# Fitting a minibinder to Archease

How can a small helical protein cover exposed hydrocarbon without stranding the charges beside it? That is the problem at this site on Archease from an Ignavibacteria bacterium, where aromatic and aliphatic side chains lie among acidic and basic ones. All structures here are predicted, and outcomes come from scoring those models rather than from measurement.

Target sequence, possibly one domain of the protein: MTYKFLDHTADIGIEVIAPDLKQAFIEAIFGLLELIFNKSFKEFDIKNGFEILEIESNDLESLFVDTLNEILFLIDSRKIIPLKPEIIVMSNNTLKLKYNPMNFDYSKFPVQLYVKAVTYHQLEINQSNELTTIKFYLDI

Starting 75-residue binder: MSELEREYRELLARADALAEEARRTAREHGPDEAAVERWIELYFAGPEEAETLEEIVAGLRTAIRRLERMIRLLQ

Computed backbone of the complex, before any changes:
């Protein structure tokens, strides 16, 4: 009898650095989109109205994970990319996210990396007087 | 049966009903049904295993909020 431990490639992470918590969440959204599509959406816009996503969670870490997983849900289920994301209201456990929904299909925006979920694994949110950093990992 | 056990059963039944509504909404309106099913499963699993009935009940309240939000996003 024998066994072998195989190398594990699952942990892809993103680190965000921003002046405050709202901007850190927004940068994380852009980082997630760029990882999925291999394209930056920071300069994309659409003149087709907006939607509001309202999230209530148990704490700040849960709020972050829930927010990013709702972005994945919009891509996965509705085939939209949330352009010009803006947090208009935020507390430690609630937020309202405004975005301009852009319909897409995979022929025009092929998925480079399939992300199952954003996880709590090794999640770090650090706030100082001058910077907020977020490090988070993806389940692929 | 304790009051907490009664609440657990009521919340579980409500979460199941919301999951069925989400499935029905996806089936009738065009959102990807396989995607909706994957997200339903994720919302029921939660991010961590609960150890007490109180924690399980709190997790069900969170799942219900997520399912209600999902249904709005599917419409």
């Amino acid at each position: 009898m024998t066994y072998k431990f195989l190398d594990h490639t699952a942990d892809i992470g993103i680190e965000v650095i921003a002046p405050d918590l709202k901007q850190a969440f927004i940068e994380a959204i852009f980082g997630l989109l760029e990882l999925i599509f291999n394209k930056s959406f920071k300069e994309f816009d659409i003149k087709n109205g907006f939607e509001i996503l309202e999230i209530e969670s148990n704490d700040l870490e849960s709020l972050f994970v829930d927010t990013l997983n709702e972005i994945l849900f919009l891509i996965d289920s509705r085939k939209i990319i949330p352009l010009k994301p803006e947090i208009i209201v935020m507390s430690n456990n609630t937020l309202k996210l405004k975005y301009n929904p852009m319909n897409f299909d995979y022929s025009k925006f092929p998925v480079q990396l399939y992300v199952k979920a954003v996880t709590y694994h090794q999640l770090e949110i650090n706030q100082s007087n001058e910077l907020t950093t977020i490090k988070f990992y993806l389940d692929i | 049966m304790s009051e907490l056990e009664r609440e657990y059963r009521e919340l579980l039944a409500r979460a199941d009903a919301l999951a069925e509504e989400a499935r029905r909404t996806a089936r009738e309106h065009g959102p990807d049904e396989a995607a909706v099913e994957r997200w339903i499963e994720l919302y029921f699993a939660g991010p961590e295993e609960a150890e007490t009935l109180e924690e399980i009940v709190a997790g069900l309240r969170t799942a219900i909020r997520r399912l209600e939000r999902m249904i709005r996003l599917l419409q």

Each step mutates the baseline, the best design so far. Positions being mutated always belong to the binder.

## The faces of helices 2 and 3

Step 1. In binder helix 2, R38 forms a salt bridge with target D76 and a hydrogen bond to target Y114. What does R to K at position 38 do?

Result: The score is about level, and the baseline stays. Lysine keeps the salt bridge and trades Y114 for the backbone of target K116. Either long, positive side chain appears to serve.

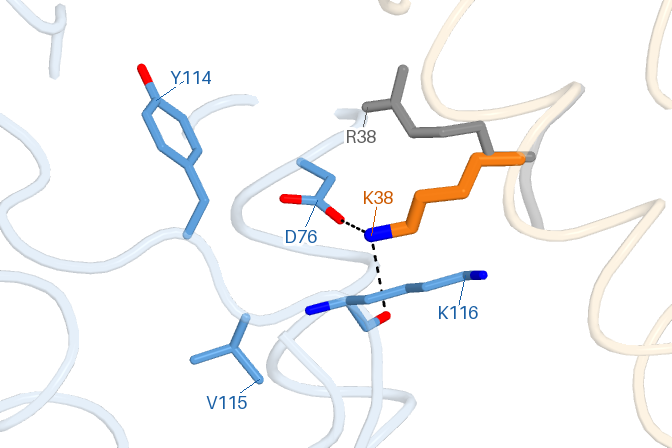
R to K at position 38 near target D76, Y114 and K116, with the old side chain gray, the new one orange and target residues blue. Only one of the repeated predictions is pictured each time, with dashes for its possible hydrogen bonds; the text goes by what most predictions agree on, which may be fewer bonds.

Step 2. Further along helix 2, Y43 hydrogen-bonds to target E70. What follows from Y to N at position 43?

Result: The modelled interface deteriorates sharply, with no reliable placement of the binder, and the mutation is dropped. Asparagine can donate hydrogen bonds, but probably lacks the reach to replace the tyrosine hydroxyl.

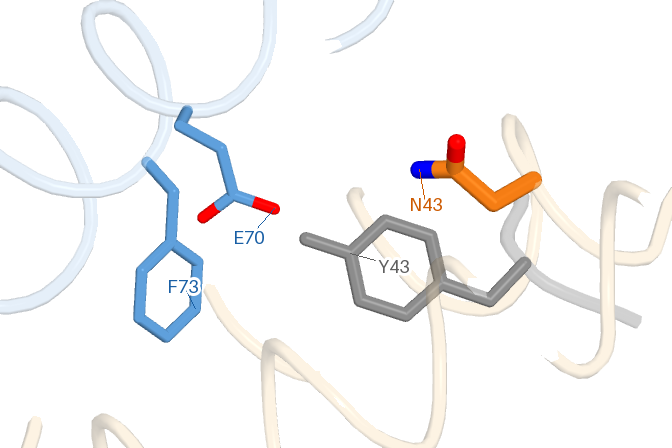
Y to N at position 43, with target E70 and F73.

Step 3. V36 in helix 2 grazes target S77, while R66 in helix 3 forms a salt bridge with target D66. How do V to R at position 36 and R to K at position 66 fare together?

Result: The pair is far inferior by the score, leaves the binding mode uncertain and is discarded. A bulky arginine might crowd the interface, or lysine might pair less well with D66. The two effects cannot be separated.

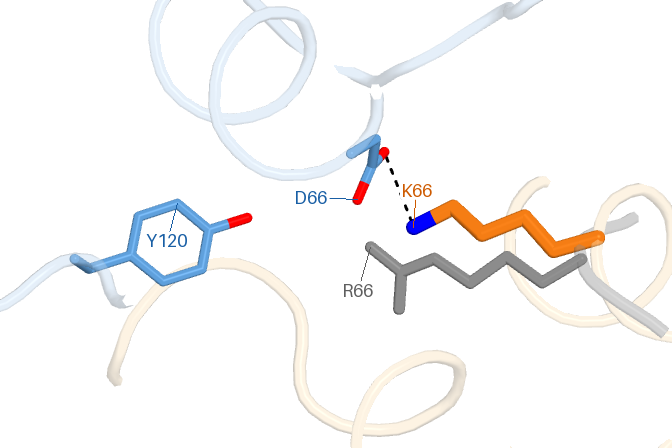
R to K at position 66, with target D66 and Y120.

Step 4. M70 in helix 3 rests against target F73. What about M to F at position 70?

Result: This variant is predicted to bind much more weakly, without a dependable docked structure, so methionine stays. Both residues are hydrophobic, but a rigid ring may not fit where a flexible chain can bend around F73.

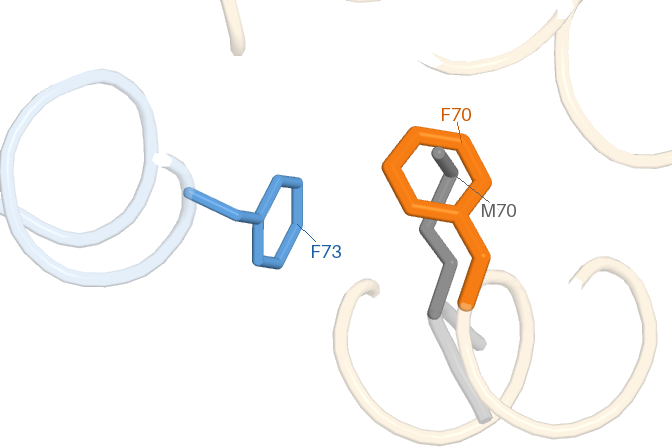
M to F at position 70, with target F73.

Step 5. Besides Y43 and its bond to target E70, the binder offers L73 in helix 3, which packs against target L53, F73 and L74 and makes a backbone hydrogen bond to target R78. What happens with Y to W at position 43 and L to E at position 73?

Result: The combination underperforms badly in silico, has no trustworthy placement and is set aside. Tryptophan lacks the hydroxyl, and glutamate would put a negative charge among hydrophobic groups near E70. Either could be responsible.

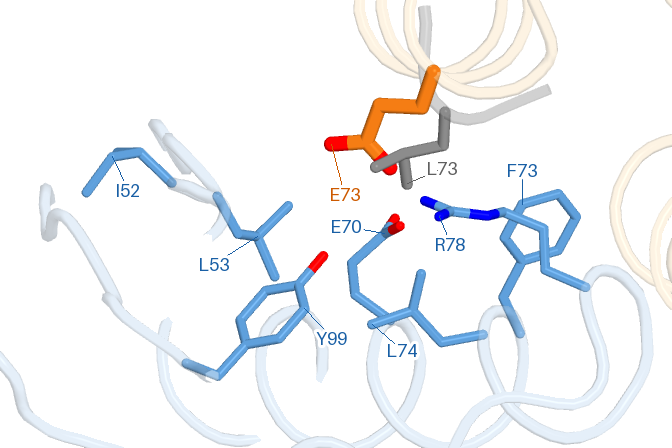
L to E at position 73, with the variant laid onto the earlier design's pose near target L53, E70, F73 and L74.

## Helix 2 and its flanking loops

Step 6. D16 in helix 1 has no lasting target contact, and L42 in helix 2 only brushes target A117. What comes of D to E at position 16 with L to F at position 42?

Result: The modelled interface improves, and both mutations enter the baseline. F42 packs against A117, while E16 still makes no steady contact. Binder P31 now lies against target S77, and binder D32 gains packing on target K79 but loses its backbone hydrogen bond to S77. The larger ring may fill spare room, though neither mutation can be credited alone.

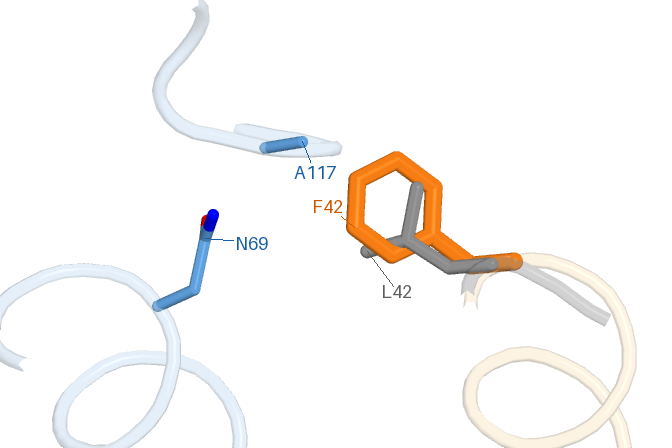
L to F at position 42, with target N69 and A117.

Step 7. Loop residue P31 lies against target S77, R78 and K79, while L73 sits on the patch formed by target L53, F73 and L74. How does the binder respond to P to A at position 31 and L to K at position 73?

Result: The pair is predicted to be tolerated, with no clear gain, and is not kept. A31 only skims S77. K73 packs on target L53, E70 and F73, forms a salt bridge with E70 and keeps the backbone bond to R78. Binder D32 recovers its backbone bond to S77 and stops packing on K79, and binder V36 meets F73. The level score could mean that both mutations are neutral or that they cancel.

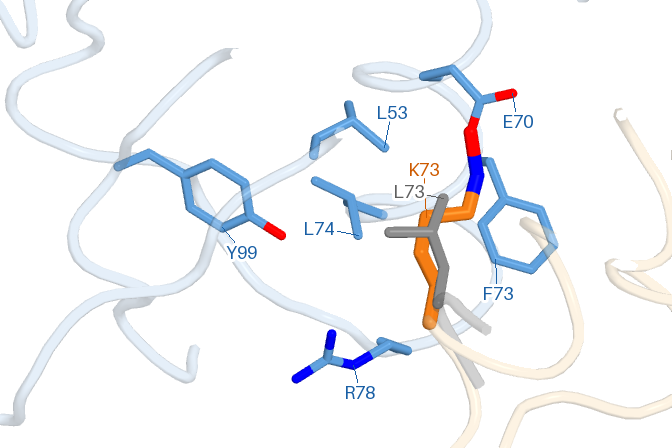
L to K at position 73, with target L53, E70, F73 and R78.

Step 8. In the same loop as P31, D32 packs against target S77 and K79 and forms a salt bridge with K79. What is the effect of D to E at position 32?

Result: It is predicted to be highly damaging, with no convincing bound arrangement, and aspartate remains. The charge is unchanged, so the extra methylene may misplace the carboxylate or disturb the loop.

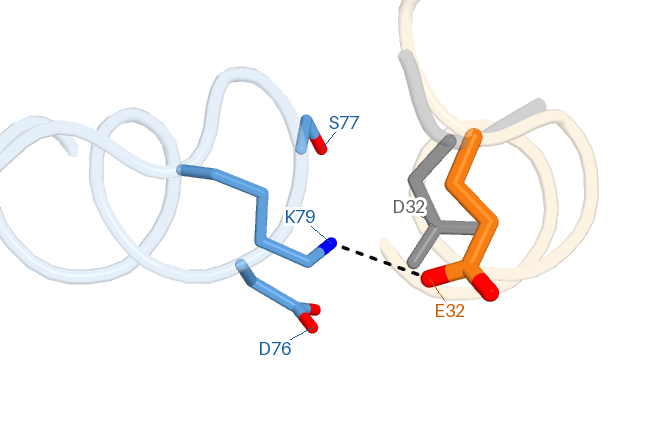
D to E at position 32, with target D76, S77 and K79.

Step 9. W39 in helix 2 covers target N69, L72 and F73 and hydrogen-bonds to target D76, whereas loop residue E48 has no regular partner. Where do W to N at position 39 and E to H at position 48 lead?

Result: The score falls steeply, the binder cannot be placed with confidence, and neither mutation is kept. Losing the indole, which combines a broad nonpolar face with a hydrogen-bond donor, is the likelier cause, although it is not tested alone.

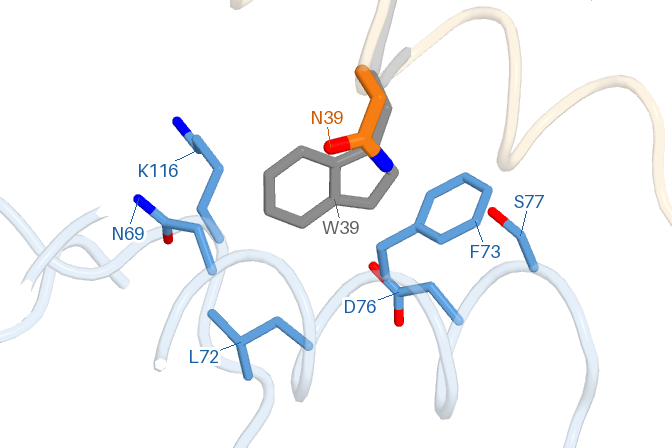
W to N at position 39, with the variant laid onto the earlier design's pose near target N69, L72, F73 and D76.

## The polar stretch of helix 3

Step 10. Binder R66 pairs its charge with target D66. What does R to Q at position 66 bring?

Result: The variant is predicted to bind more weakly, so arginine stays. Glutamine makes only glancing contact with D66, suggesting that the salt bridge contributes. Charge may not be the whole story, since the lysine in step 3 is not assessed by itself.

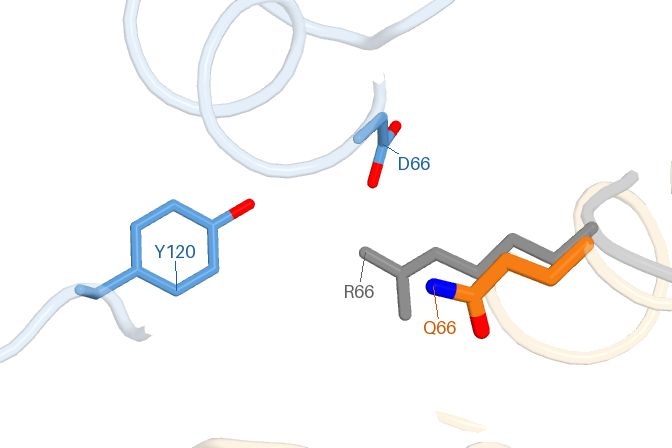
R to Q at position 66, with target D66 and Y120.

Step 11. A35 in helix 2 nestles against target D76 and S77, and R65 in helix 3 hydrogen-bonds to the backbone of target E56. How do A to G at position 35 and R to K at position 65 perform?

Result: Together they underperform severely in silico, yield no credible complex and are dropped. Glycine removes a packing methyl group and tends to loosen helices, while lysine offers fewer hydrogen-bond donors than arginine. This step cannot tell those explanations apart.

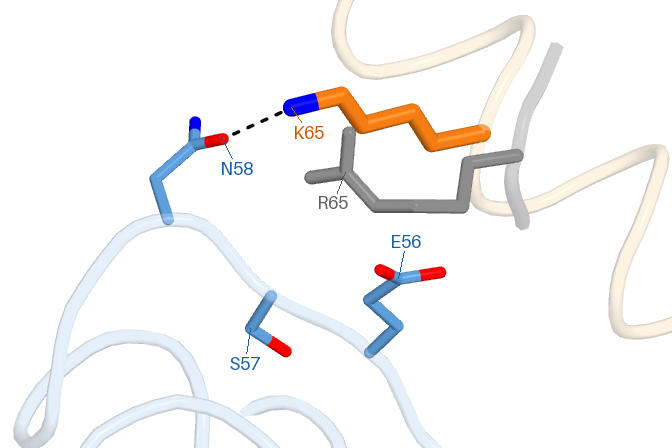
R to K at position 65, with target E56, S57 and N58.

Step 12. T62 in helix 3 makes only slight contact with N58 in a target loop. What changes with T to D at position 62?

Result: The design is superior by the score and becomes the baseline. Binder D62 hydrogen-bonds to N58. A carboxylate is a good acceptor for an asparagine amide, which plausibly explains the gain.

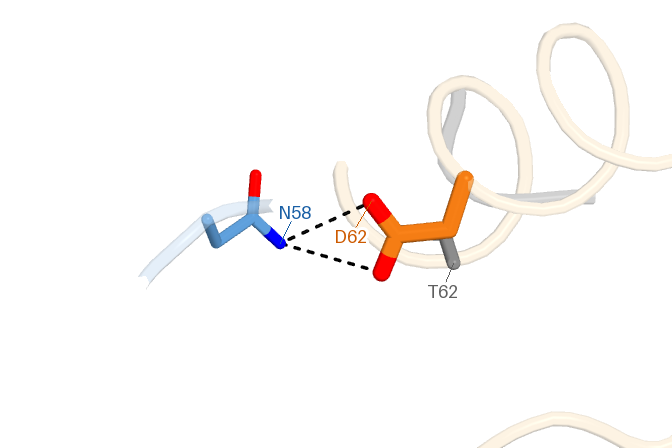
T to D at position 62, with target N58.

## The loops and the rim of the interface

Step 13. P31 still lies against target S77, R78 and K79. What does P to A at position 31 do on its own?

Result: The binder is predicted to bind much more tightly, and A31 joins the baseline. Alanine itself scarcely reaches S77, and binder D32 stops packing on K79. However, D32 regains its backbone hydrogen bond to S77, and binder V36 packs on target F73. Removing proline's constraint may let the loop and helix 2 settle better. In hindsight, K73 may have masked this benefit in step 7, though that baseline also lacked D62.

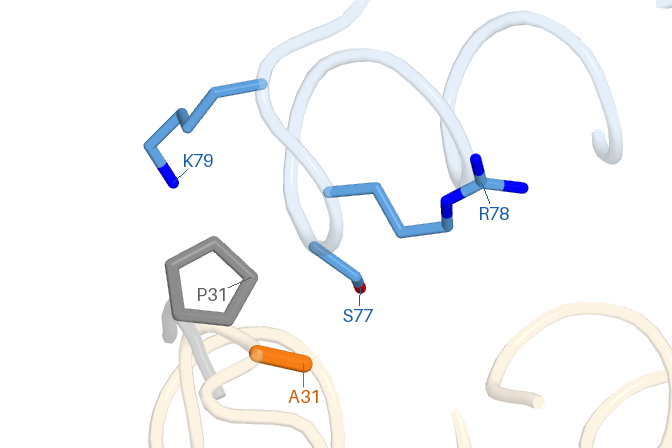
P to A at position 31, with target S77, R78 and K79.

Step 14. In the loop after helix 2, P47 leans on target Y120. What follows P to G at position 47?

Result: The score hardly moves, and proline is retained. Glycine makes no consistent target contact, so the packing on Y120 seems to add little.

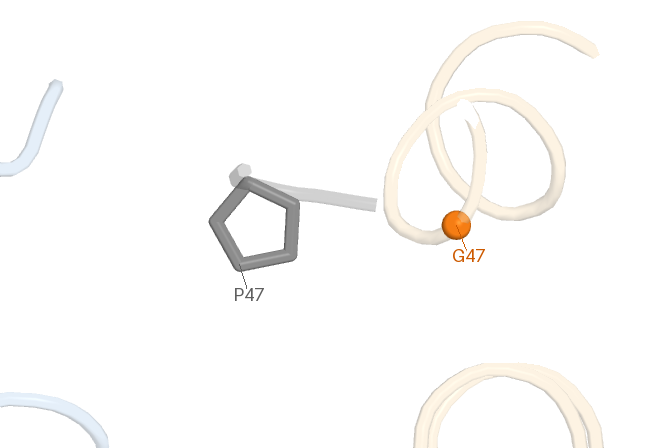
P to G at position 47, with the old binder laid onto the new pose and no target residue close enough to draw.

Step 15. Binder F42 packs against target A117. What happens on reverting, with F to L at position 42?

Result: The reversal is predicted to be neutral, and F42 stays. Leucine again only brushes A117. The ring is apparently dispensable in this baseline, so the contacts leave the gain in step 6 without a firm explanation.

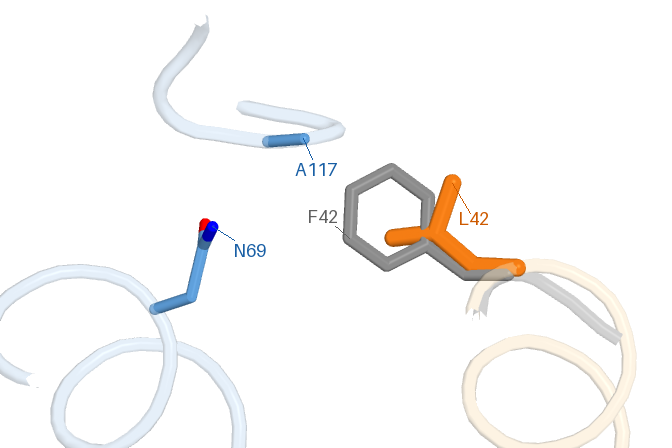
F to L at position 42, with target N69 and A117.

Step 16. R65 now packs on target E56, bonds to its backbone and forms a salt bridge with target D66. L73 packs on target L53 and F73, with its backbone bond to target R78. What about R to K at position 65 plus L to M at position 73?

Result: The variant performs about as well in silico, leaving the baseline unchanged. K65 hydrogen-bonds to target N58 instead. M73 keeps leucine's contacts and adds target L74, as suits a flexible hydrophobic chain. Tolerance of K65 here points toward G35 as the trouble in step 11, although the backgrounds differ.

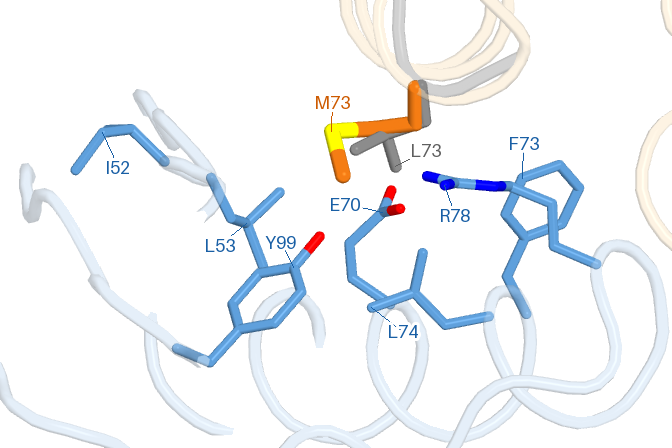
L to M at position 73, with target L53, F73, L74 and R78.

Step 17. P47 still rests on target Y120. How does P to Q at position 47 compare?

Result: The modelled interface neither improves nor deteriorates appreciably, and the mutation is not adopted. Like glycine, glutamine finds no stable partner, again suggesting a peripheral position.

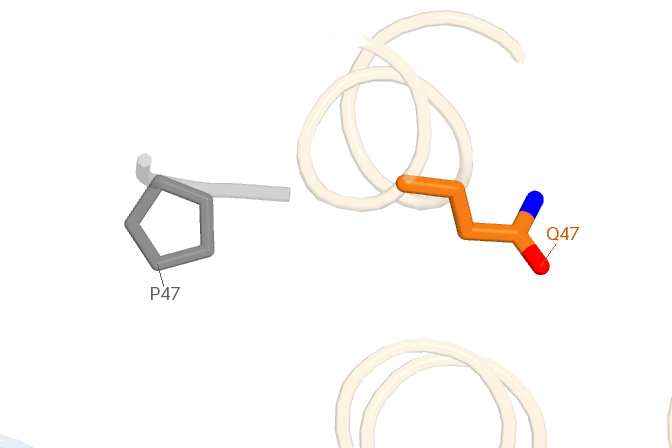
P to Q at position 47, with the old binder laid onto the new pose and no target residue near enough to show.

## What the target wants from a binder

The best design is the baseline from step 13, carrying D to E at position 16, P to A at position 31, L to F at position 42 and T to D at position 62. It is far superior to the start by the score, and its interface is predicted with confidence.

Final sequence: MSELEREYRELLARAEALAEEARRTAREHGADEAAVERWIEFYFAGPEEAETLEEIVAGLRDAIRRLERMIRLLQ

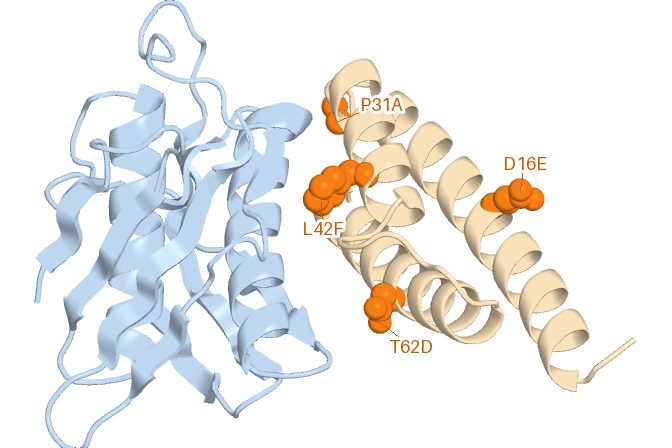
The whole final complex, with the target pale blue, the binder pale orange and side chains that differ from the start as orange spheres.

The predictions favor a fitted nonpolar cover for target F73, supplied by binder V36, W39, M70, L73 and L74. W39 also bonds to target D76, and the small A35 sits beside it. Position 70 prefers methionine to phenylalanine, while leucine or methionine appears acceptable at position 73.

Around that core, the models favor polar groups with the right reach. Binder Y43 and R69 engage target E70, and binder R66 pairs with target D66. Short aspartates at positions 32 and 62 meet target K79 and N58. Alanine rather than proline at position 31 gives the largest predicted gain, probably by helping its neighbors fit. Positions 38, 42, 47 and perhaps 65 leave more latitude.

The predictions argue against lengthening D32, shortening Y43, neutralizing R66 or putting a phenyl ring at position 70. Glycine at 35, arginine at 36, asparagine at 39, tryptophan at 43 and glutamate at 73 are also suspect, though each is seen only alongside another mutation.